Side-chain edits in an antibody Fv directed at a HicB family antitoxin

The site poses a problem of mixed chemistry: hydrophobic side chains on a set of strands lie beside acidic and basic groups and a loop rich in proline and serine. A binder must cover the nonpolar surface while accommodating both kinds of charge. The target is a type II toxin-antitoxin system HicB family antitoxin from Cyanobacteriota, possibly a single domain of it. All structures and binding effects here are predicted by computation, with no experimental measurement.

Target sequence: MVQEVTRDEPLYSCIVPLNSLTGNQEEELTTFGTSAQKAITQAEQILANNYCCDAAKIQKLMKLSRIEYLSPWCSPSEI

Starting Fv: VH: EVQLQQSGPVLVKPGASVKISCKASGYRFAIHYMHWVRQSNGKSLEWIGRILPGIGHTSYKHNFKDKASLTVDKSSSTAYMELHSLTSEDSAVYYCARNPYDYWGQGTTLTVSS VL: QAVVTQESALTTSPGETVTLTCRSSTGAITEDHYPNWVQEKPDHLFTGLIAGTSKRMPGVPARFSGSLIGDKAALTITGAQTEDEAIYFCALKYGGEDVFGGGTKLTVL

Predicted structure:
């Protein structure tokens, strides 16, 4: 049985500005999840593992993040 | 300003595959679904499918599941549609459109010669 | 397989109000069909007008409005202008798939 890939489910994205890490004002980390918390958790894991941020730095960056609700029905919307 | 720039017209023989591109600018590419739609003989529009670029999640019209493959290159903000096993019935103008159909590419004319 | 039906052609005059309709073969159109309205002008120039029944897209003139009327989705142009001569498509969402109507050719004379 082939996994159905045509089903639409609402998704969430977490968008974290990275300018304090990279110096590039437009650089962002974008993660996705089936819940806002899953998208947030993915962003925190990437900041820890790939950008080597400690817990205090992650906390500061996540305060600047945006959460967007994504669906095939409308434009992305901040929540 | 939002822009969707598609690749140029294509003329191919039956049985070939082609890949049509749609370069996006002026918005966060990763979080907006991108639709693909075709228009045959200047008539009705047929929805082919959509993709969420940030994760590659795709949905296809049932009759296009074996005809079309949607992909993206996030680094270049470019969406792609590959069309397989082409026949003359696939001759049409193909469009990318940002969800919810607010901005459209200029169209790519595909001609499949017999 | 849902079929979305629109008037094939309508004629109006500058300054008049005209309503284009969109009908679903499956029954009454609801907000959950997320009706979209799209305009096609010559040389394949497509732009979105209305999303989700009634939300006008940025930059779209206020004379364009969307609604549900009876069992149909409707696009109303209040005070039609000559540049509104175009083909208008509606699209409805069914279980994750989109279906376009056949389009209405609007002539403004």
């Amino acid at each position: 049985m082939v996994q159905e890939v045509t089903r639409d489910e609402p998704l969430y994205s977490c968008i974290v500005p990275l300018n304090s890490l990279t110096g590039n004002q437009e650089e962002e980390l974008t993660t996705f999840g089936t819940s806002a918390q899953k998208a947030i958790t993915q962003a925190e894991q990437i900041l820890a593992n790939n950008y080597c941020c400690d817990a205090a730095k992650i906390q500061k960056l996540m305060k600047l993040s945006r959460i967007e609700y994504l669906s095939p029905w409308c434009s992305p919307s901040e929540i | 300003e939002v822009q969707l720039q598609q690749s140029g017209p294509v003329l191919v023989k039956p049985g070939a595959s082609v890949k049509i591109s749609c370069k996006a600018s002026g918005y966060r590419f990763a979080i907006h679904y991108m639709h693909w739609v075709r228009q045959s003989n200047g008539k009705s529009l047929e929805w082919i499918g959509r993709i969420l670029p940030g994760i590659g999640h795709t949905s296809y019209k049932h009759n296009f599941k074996d005809k079309a493959s949607l992909t993206v290159d996030k680094s270049s903000s470019t969406a792609y549609m590959e069309l397989h096993s082409l026949t003359s019935e696939d001759s049409a103008v193909y469009y990318c459109a940002r969800n919810p159909y607010d901005y459209w590419g200029q169209g790519t004319t595909l001609t499949v010669s017999s | 397989q849902a079929v979305v039906t629109q008037e094939s052609a309508l004629t109006t005059s500058p300054g008049e109000t005209v309503t284009l309709t969109c009908r679903s073969s499956t029954g009454a159109i609801t907000e959950d069909h997320y009706p979209n309205w799209v305009q096609e002008k010559p040389d394949h120039l497509f732009t979105g007008l209305i999303a989700g029944t009634s939300k006008r897209m940025p930059g779209v003139p206020a004379r364009f409005s969307g609604s549900l009327i009876g069992d149909k989705a409707a696009l109303t142009i209040t005070g039609a202008q000559t540049e509104d001569e175009a083909i208008y498509f509606c699209a409805l969402k069914y279980g994750g798939e989109d279906v376009f109507g056949g389009g209405t050719k609007l002539t403004v004379l």

Residues are numbered sequentially along each chain, not by an antibody convention. At the start, heavy-chain I31, L52 and I55 cover target F32, while heavy-chain R28 and R50 form salt bridges with target E28 and D8, respectively. Heavy-chain H32, Y33 and N99 meet the target loop spanning S71 to P76, and light-chain Y34 and K93 lie against its W73. Each step is compared with the template, the best design up to that point.

Step 1. Heavy-chain G54R + light-chain Y34R is predicted to destabilize the complex severely. In the template, G54 in CDR-H2 grazes target F32, and Y34 in CDR-L1 rests on target W73. The variant cannot be placed reliably, so its contacts are unknown. Both edits bring a long, charged side chain to an aromatic surface, and either could be responsible.

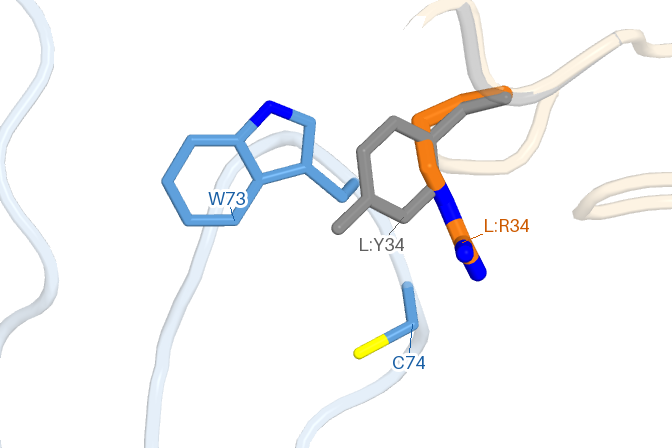
Light-chain Y34R, laid onto the earlier design's pose, is shown near target W73 and C74, with the old side chain gray, the new one orange and target residues blue. The close-ups each come from a single predicted structure, whose polar contacts are dashed; the text counts only contacts that most of the models share.

Step 2. Heavy-chain R50G makes the Fv much less likely to bind, by the model. R50 in CDR-H2 pairs with target D8 and lies against target P72, whereas the glycine variant has no dependable pose. Removing the side chain takes away both charge and bulk, and the step does not show which matters more.

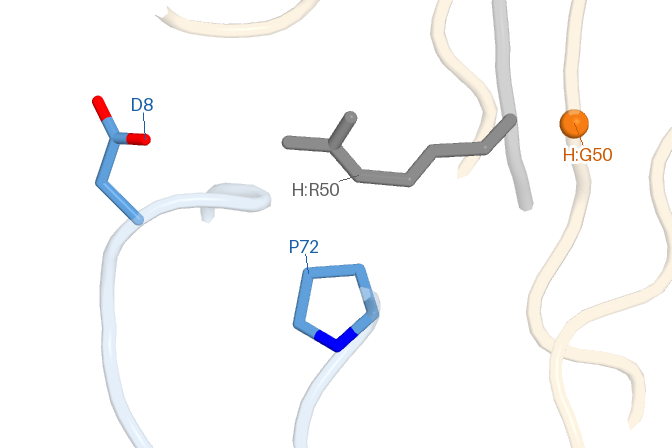
Heavy-chain R50G is shown with target D8 and P72.

Step 3. Heavy-chain A30L is predicted to be helpful. Alanine at this CDR-H1 position only skims target F32, while leucine reaches target T30 as well, still lightly. The larger nonpolar side chain may extend coverage at the edge of the hydrophobic patch, although such faint contacts are only a partial explanation. The variant becomes the template.

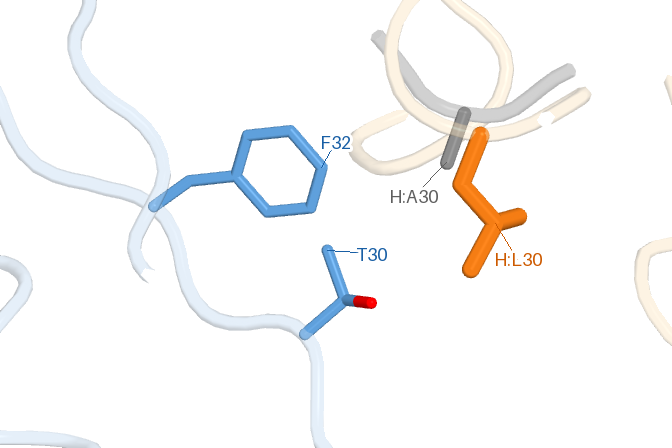
Heavy-chain A30L is shown beside target T30 and F32.

Step 4. With light-chain D32L, the design is expected to be a weaker binder. D32 in CDR-L1 brushes target V5, but leucine makes no lasting contact, and the salt bridge from heavy-chain R50 to target D8 disappears. The added hydrophobic group thus finds no partner, and the edit may disturb neighboring parts of the interface. Aspartate stays.

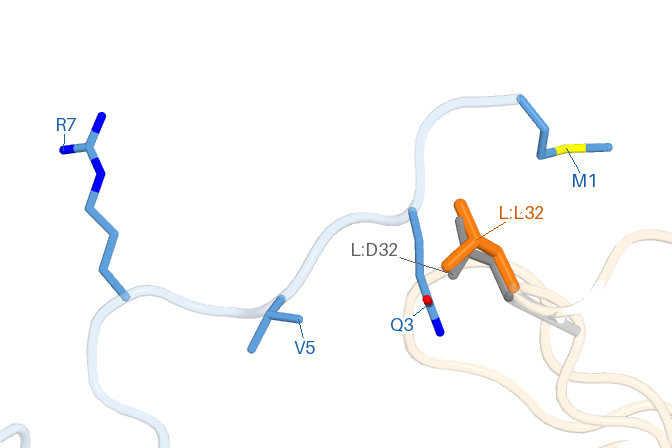
Light-chain D32L is shown with target M1, Q3, V5 and R7.

Step 5. Light-chain T26A + Y34R is predicted to be harmful. Position 26 in CDR-L1 has no persistent target contact as either residue, and R34 lies against target W73 as tyrosine does. An aromatic ring may match the indole better than arginine, though the paired edits leave this unproven. The template is unchanged.

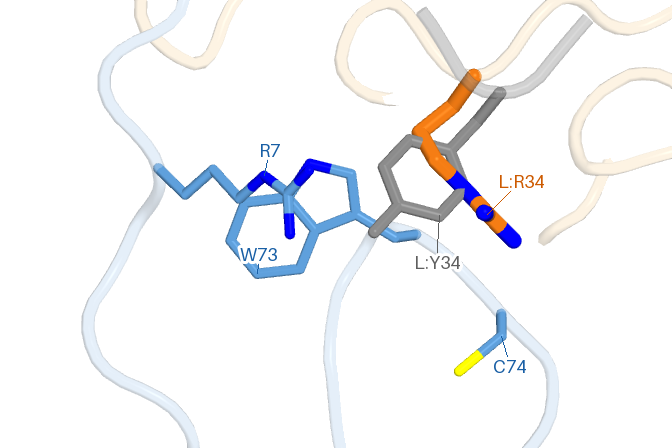
Light-chain Y34R is shown with target R7, W73 and C74.

Step 6. Light-chain T26E + Y94H is predicted to be harmless but brings no clear gain. Neither position 26 nor position 94, in CDR-L3, engages the target consistently before or after. That probably explains why a new charge and a different ring matter so little. Neither edit is carried forward.

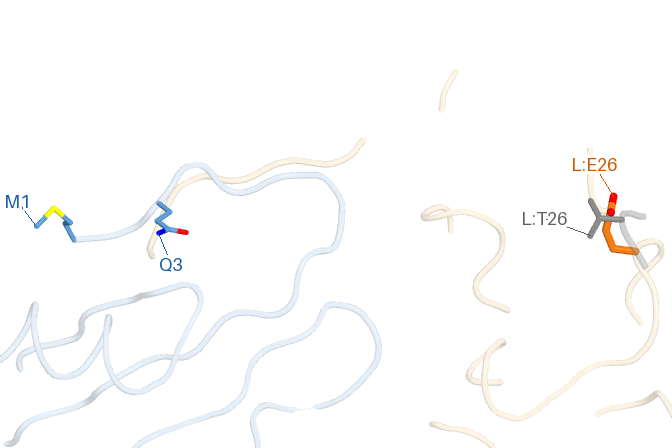
Light-chain T26E is shown with target M1 and Q3.

Step 7. Light-chain Y34M leaves the Fv less likely to bind, by the model. Methionine keeps the contact with target W73, but the pose moves and heavy-chain R50 loses its salt bridge to target D8. Taken with step 5, this suggests that touching W73 is not enough, and that the flat, rigid tyrosine ring helps set the binding orientation. Y34 is retained.

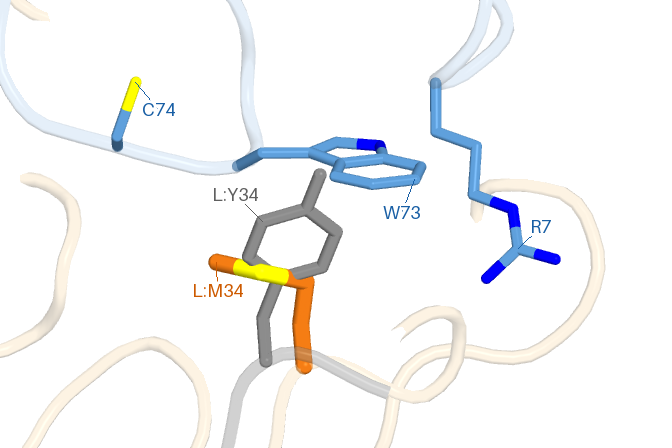
Light-chain Y34M is shown with target R7, W73 and C74.

Step 8. Heavy-chain L30N + light-chain G95M is expected to give a much weaker binder. N30 still grazes target F32 but loses leucine's light contact with target T30. In CDR-L3, G95 skims target V5, whereas M95 forms a hydrogen bond through its backbone to target R7. Despite that bond, a polar amide beside the hydrophobic patch or the loss of a flexible glycine may be costly; the step cannot separate them. Both edits are dropped.

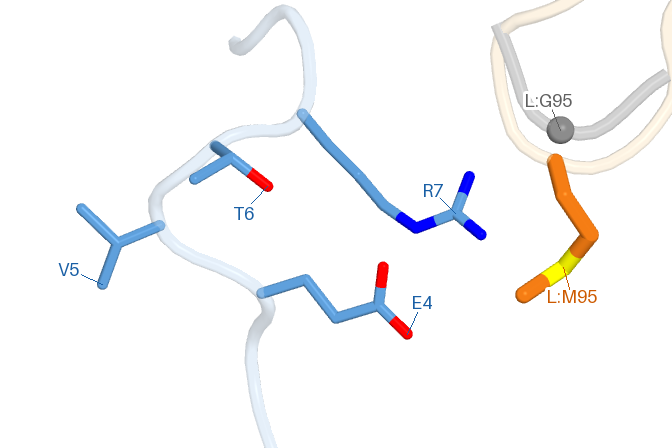
Light-chain G95M is shown alongside target E4, V5, T6 and R7.

Step 9. Heavy-chain R28T + light-chain G96S is predicted to be very harmful. R28 in CDR-H1 lies against target I15 and pairs with target E28, despite the like charge of target R66 nearby. Threonine only brushes E28 and R66. In CDR-L3, S96 gains a faint contact with target D8, where glycine has no steady partner. Losing the arginine's reach and charge is the likelier cause, though it is not isolated. The template stands.

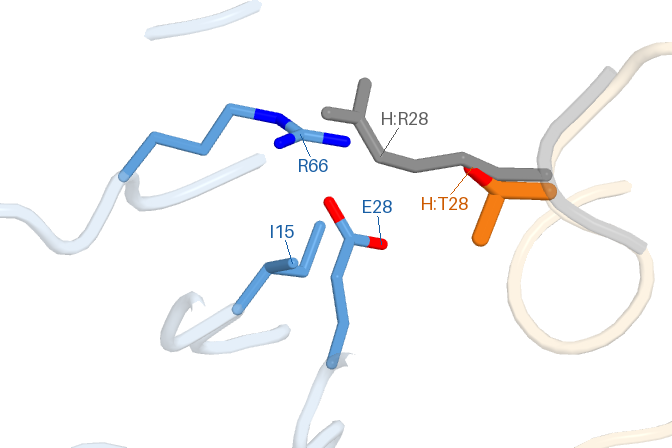
Heavy-chain R28T is shown with target I15, E28 and R66.

Step 10. Heavy-chain R28I + light-chain T26V is predicted to destabilize the complex greatly. No reliable pose emerges. Isoleucine is nonpolar like target I15 but cannot replace the salt bridge to target E28, and T26 has no stable target contact to lose. Together with step 9, this points to a need for a long, basic side chain at heavy-chain position 28, which remains arginine.

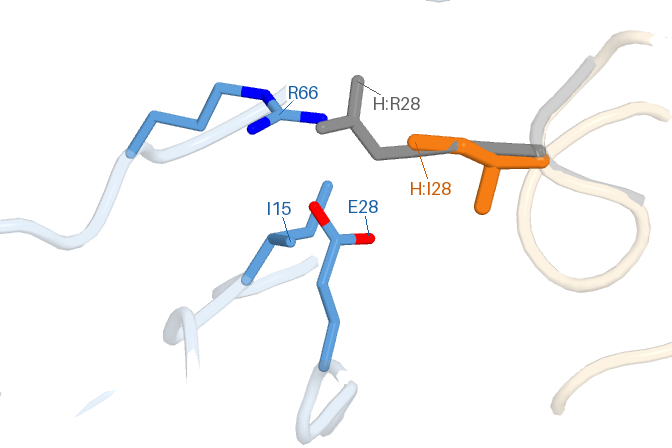
Heavy-chain R28I is shown with target I15, E28 and R66.

Step 11. By the model, heavy-chain G54E is far less likely to bind. Glycine sits just within reach of target F32, and the glutamate variant cannot be positioned with confidence. Since the oppositely charged arginine accompanies a similar result in step 1, crowding or a backbone shape that requires glycine seems more plausible than the sign of the charge. G54 is kept.

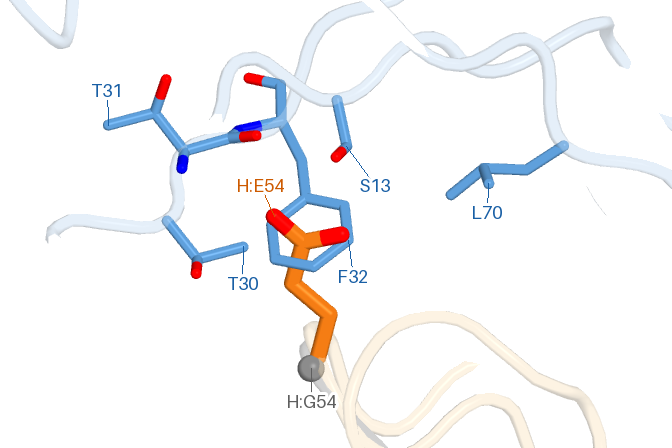
Heavy-chain G54E, laid onto the earlier design's pose, is shown with target S13, T30, T31, F32 and L70.

Step 12. Heavy-chain H57L + light-chain G96D is predicted to stabilize the complex. H57 in CDR-H2, which meets target R7 and D8 in the starting model, only grazes target E9 in the current template; leucine instead lightly touches target L11. D96 lies against target R7, a contact glycine lacks, although it also approaches the like charge of target D8. A nonpolar match and an acid beside an arginine could each contribute. Both edits enter the template.

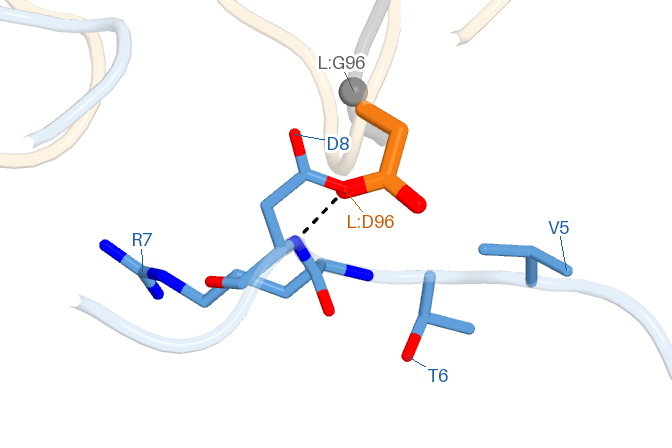
Light-chain G96D is shown with target V5, T6, R7 and D8.

Step 13. Light-chain D98P is expected to yield a stronger binder. Aspartate at this CDR-L3 position has no sustained target contact, whereas proline settles against target W73. Elsewhere, heavy-chain L57 gains packing against target V5, and heavy-chain N99 loses its hydrogen bond to the backbone of target P72. Proline rings stack well on tryptophan and also stiffen loops, which may outweigh that loss. This variant is the new template.

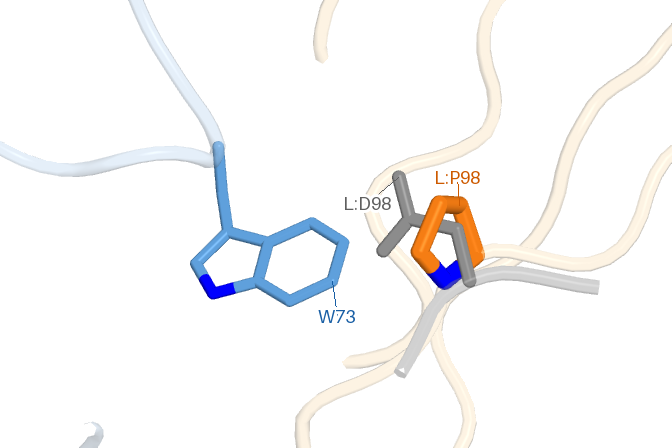
Light-chain D98P is shown with target W73.

Step 14. Heavy-chain G54A is predicted to be strongly harmful. The added methyl group turns a glancing contact with target F32 into real packing, but heavy-chain L52 loses its contact with target L70. Even the smallest addition therefore appears to displace CDR-H2 or strain its backbone, consistent with the charged replacements. Glycine remains.

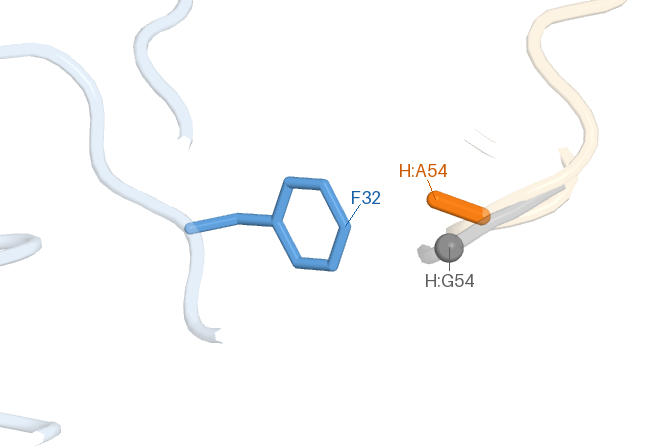
Heavy-chain G54A is shown with target F32.

Step 15. Light-chain E97M leaves the modelled likelihood of binding about the same. Glutamate and methionine both only skim target W73 from CDR-L3, so this position seems too peripheral for its charge to matter much. The template keeps E97.

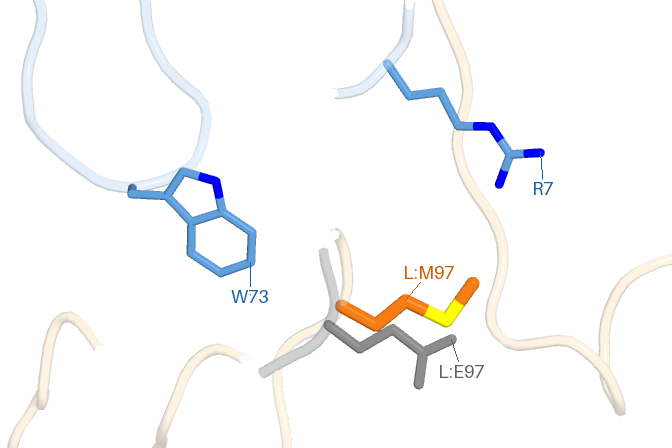
Light-chain E97M is shown with target R7 and W73.

Step 16. Heavy-chain L52F is expected to be a far weaker binder. Phenylalanine keeps the CDR-H2 leucine's contacts with target F32 and L70 and adds target L11, but light-chain D96 no longer lies against target R7. The larger ring may overfill this spot and shift the fit across both chains, so extra hydrophobic contact need not help. L52 stays.

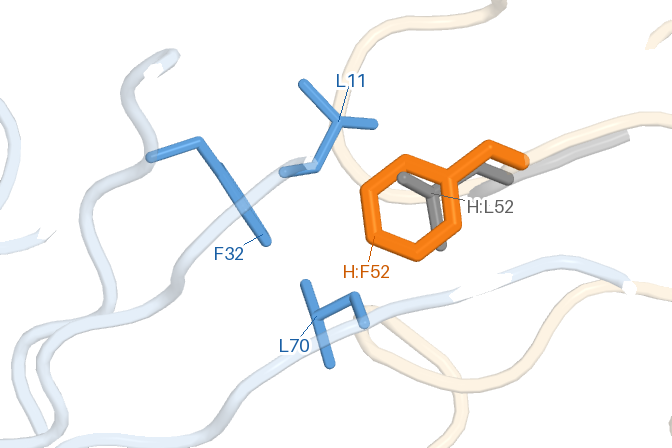
Heavy-chain L52F is shown with target L11, F32 and L70.

The best design overall is the template from step 13, carrying heavy-chain A30L + H57L and light-chain G96D + D98P. By the model, it is much more likely to bind than the starting Fv, and its interface is predicted with confidence.

Final Fv: VH: EVQLQQSGPVLVKPGASVKISCKASGYRFLIHYMHWVRQSNGKSLEWIGRILPGIGLTSYKHNFKDKASLTVDKSSSTAYMELHSLTSEDSAVYYCARNPYDYWGQGTTLTVSS VL: QAVVTQESALTTSPGETVTLTCRSSTGAITEDHYPNWVQEKPDHLFTGLIAGTSKRMPGVPARFSGSLIGDKAALTITGAQTEDEAIYFCALKYGDEPVFGGGTKLTVL

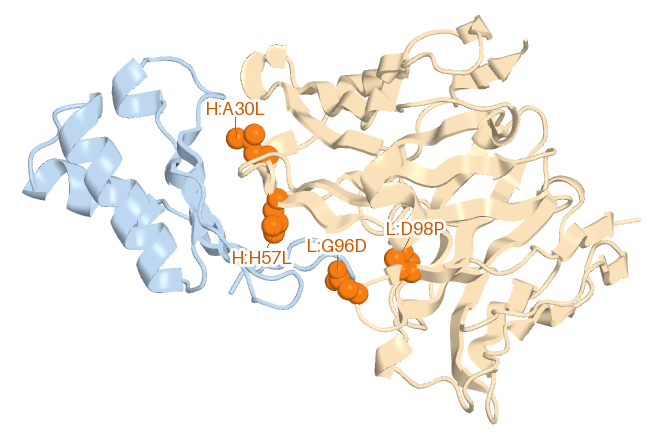
The whole final complex is shown with the target pale blue, the binder pale orange and the side chains that differ from the start as orange spheres.

On the target's strands and the adjoining L70, the predictions favor close-fitting aliphatic side chains: heavy-chain I31, L52 and I55 over target F32, with heavy-chain L30 at the margin and no side chain at heavy-chain position 54. Target W73 is best served by the rings of light-chain Y34 and P98, alongside light-chain K93. The rest of that target loop is held by heavy-chain H32, Y33, R50 and P100, with heavy-chain N99 hydrogen-bonding to the backbone of target S71 and C74.

The predictions also favor complementary charges, with heavy-chain R28 at target E28 and light-chain D96 forming a salt bridge to target R7. D96 is supported only in combination with heavy-chain L57, which covers target V5. Heavy-chain R50 ends without its salt bridge to target D8 but still lies against target P72, so its bulk may matter as well as its charge. The changes to avoid, by the model, are shortening heavy-chain R28 or R50, enlarging heavy-chain L52 or G54, putting leucine in place of light-chain D32, and trading the ring of light-chain Y34 for a flexible side chain.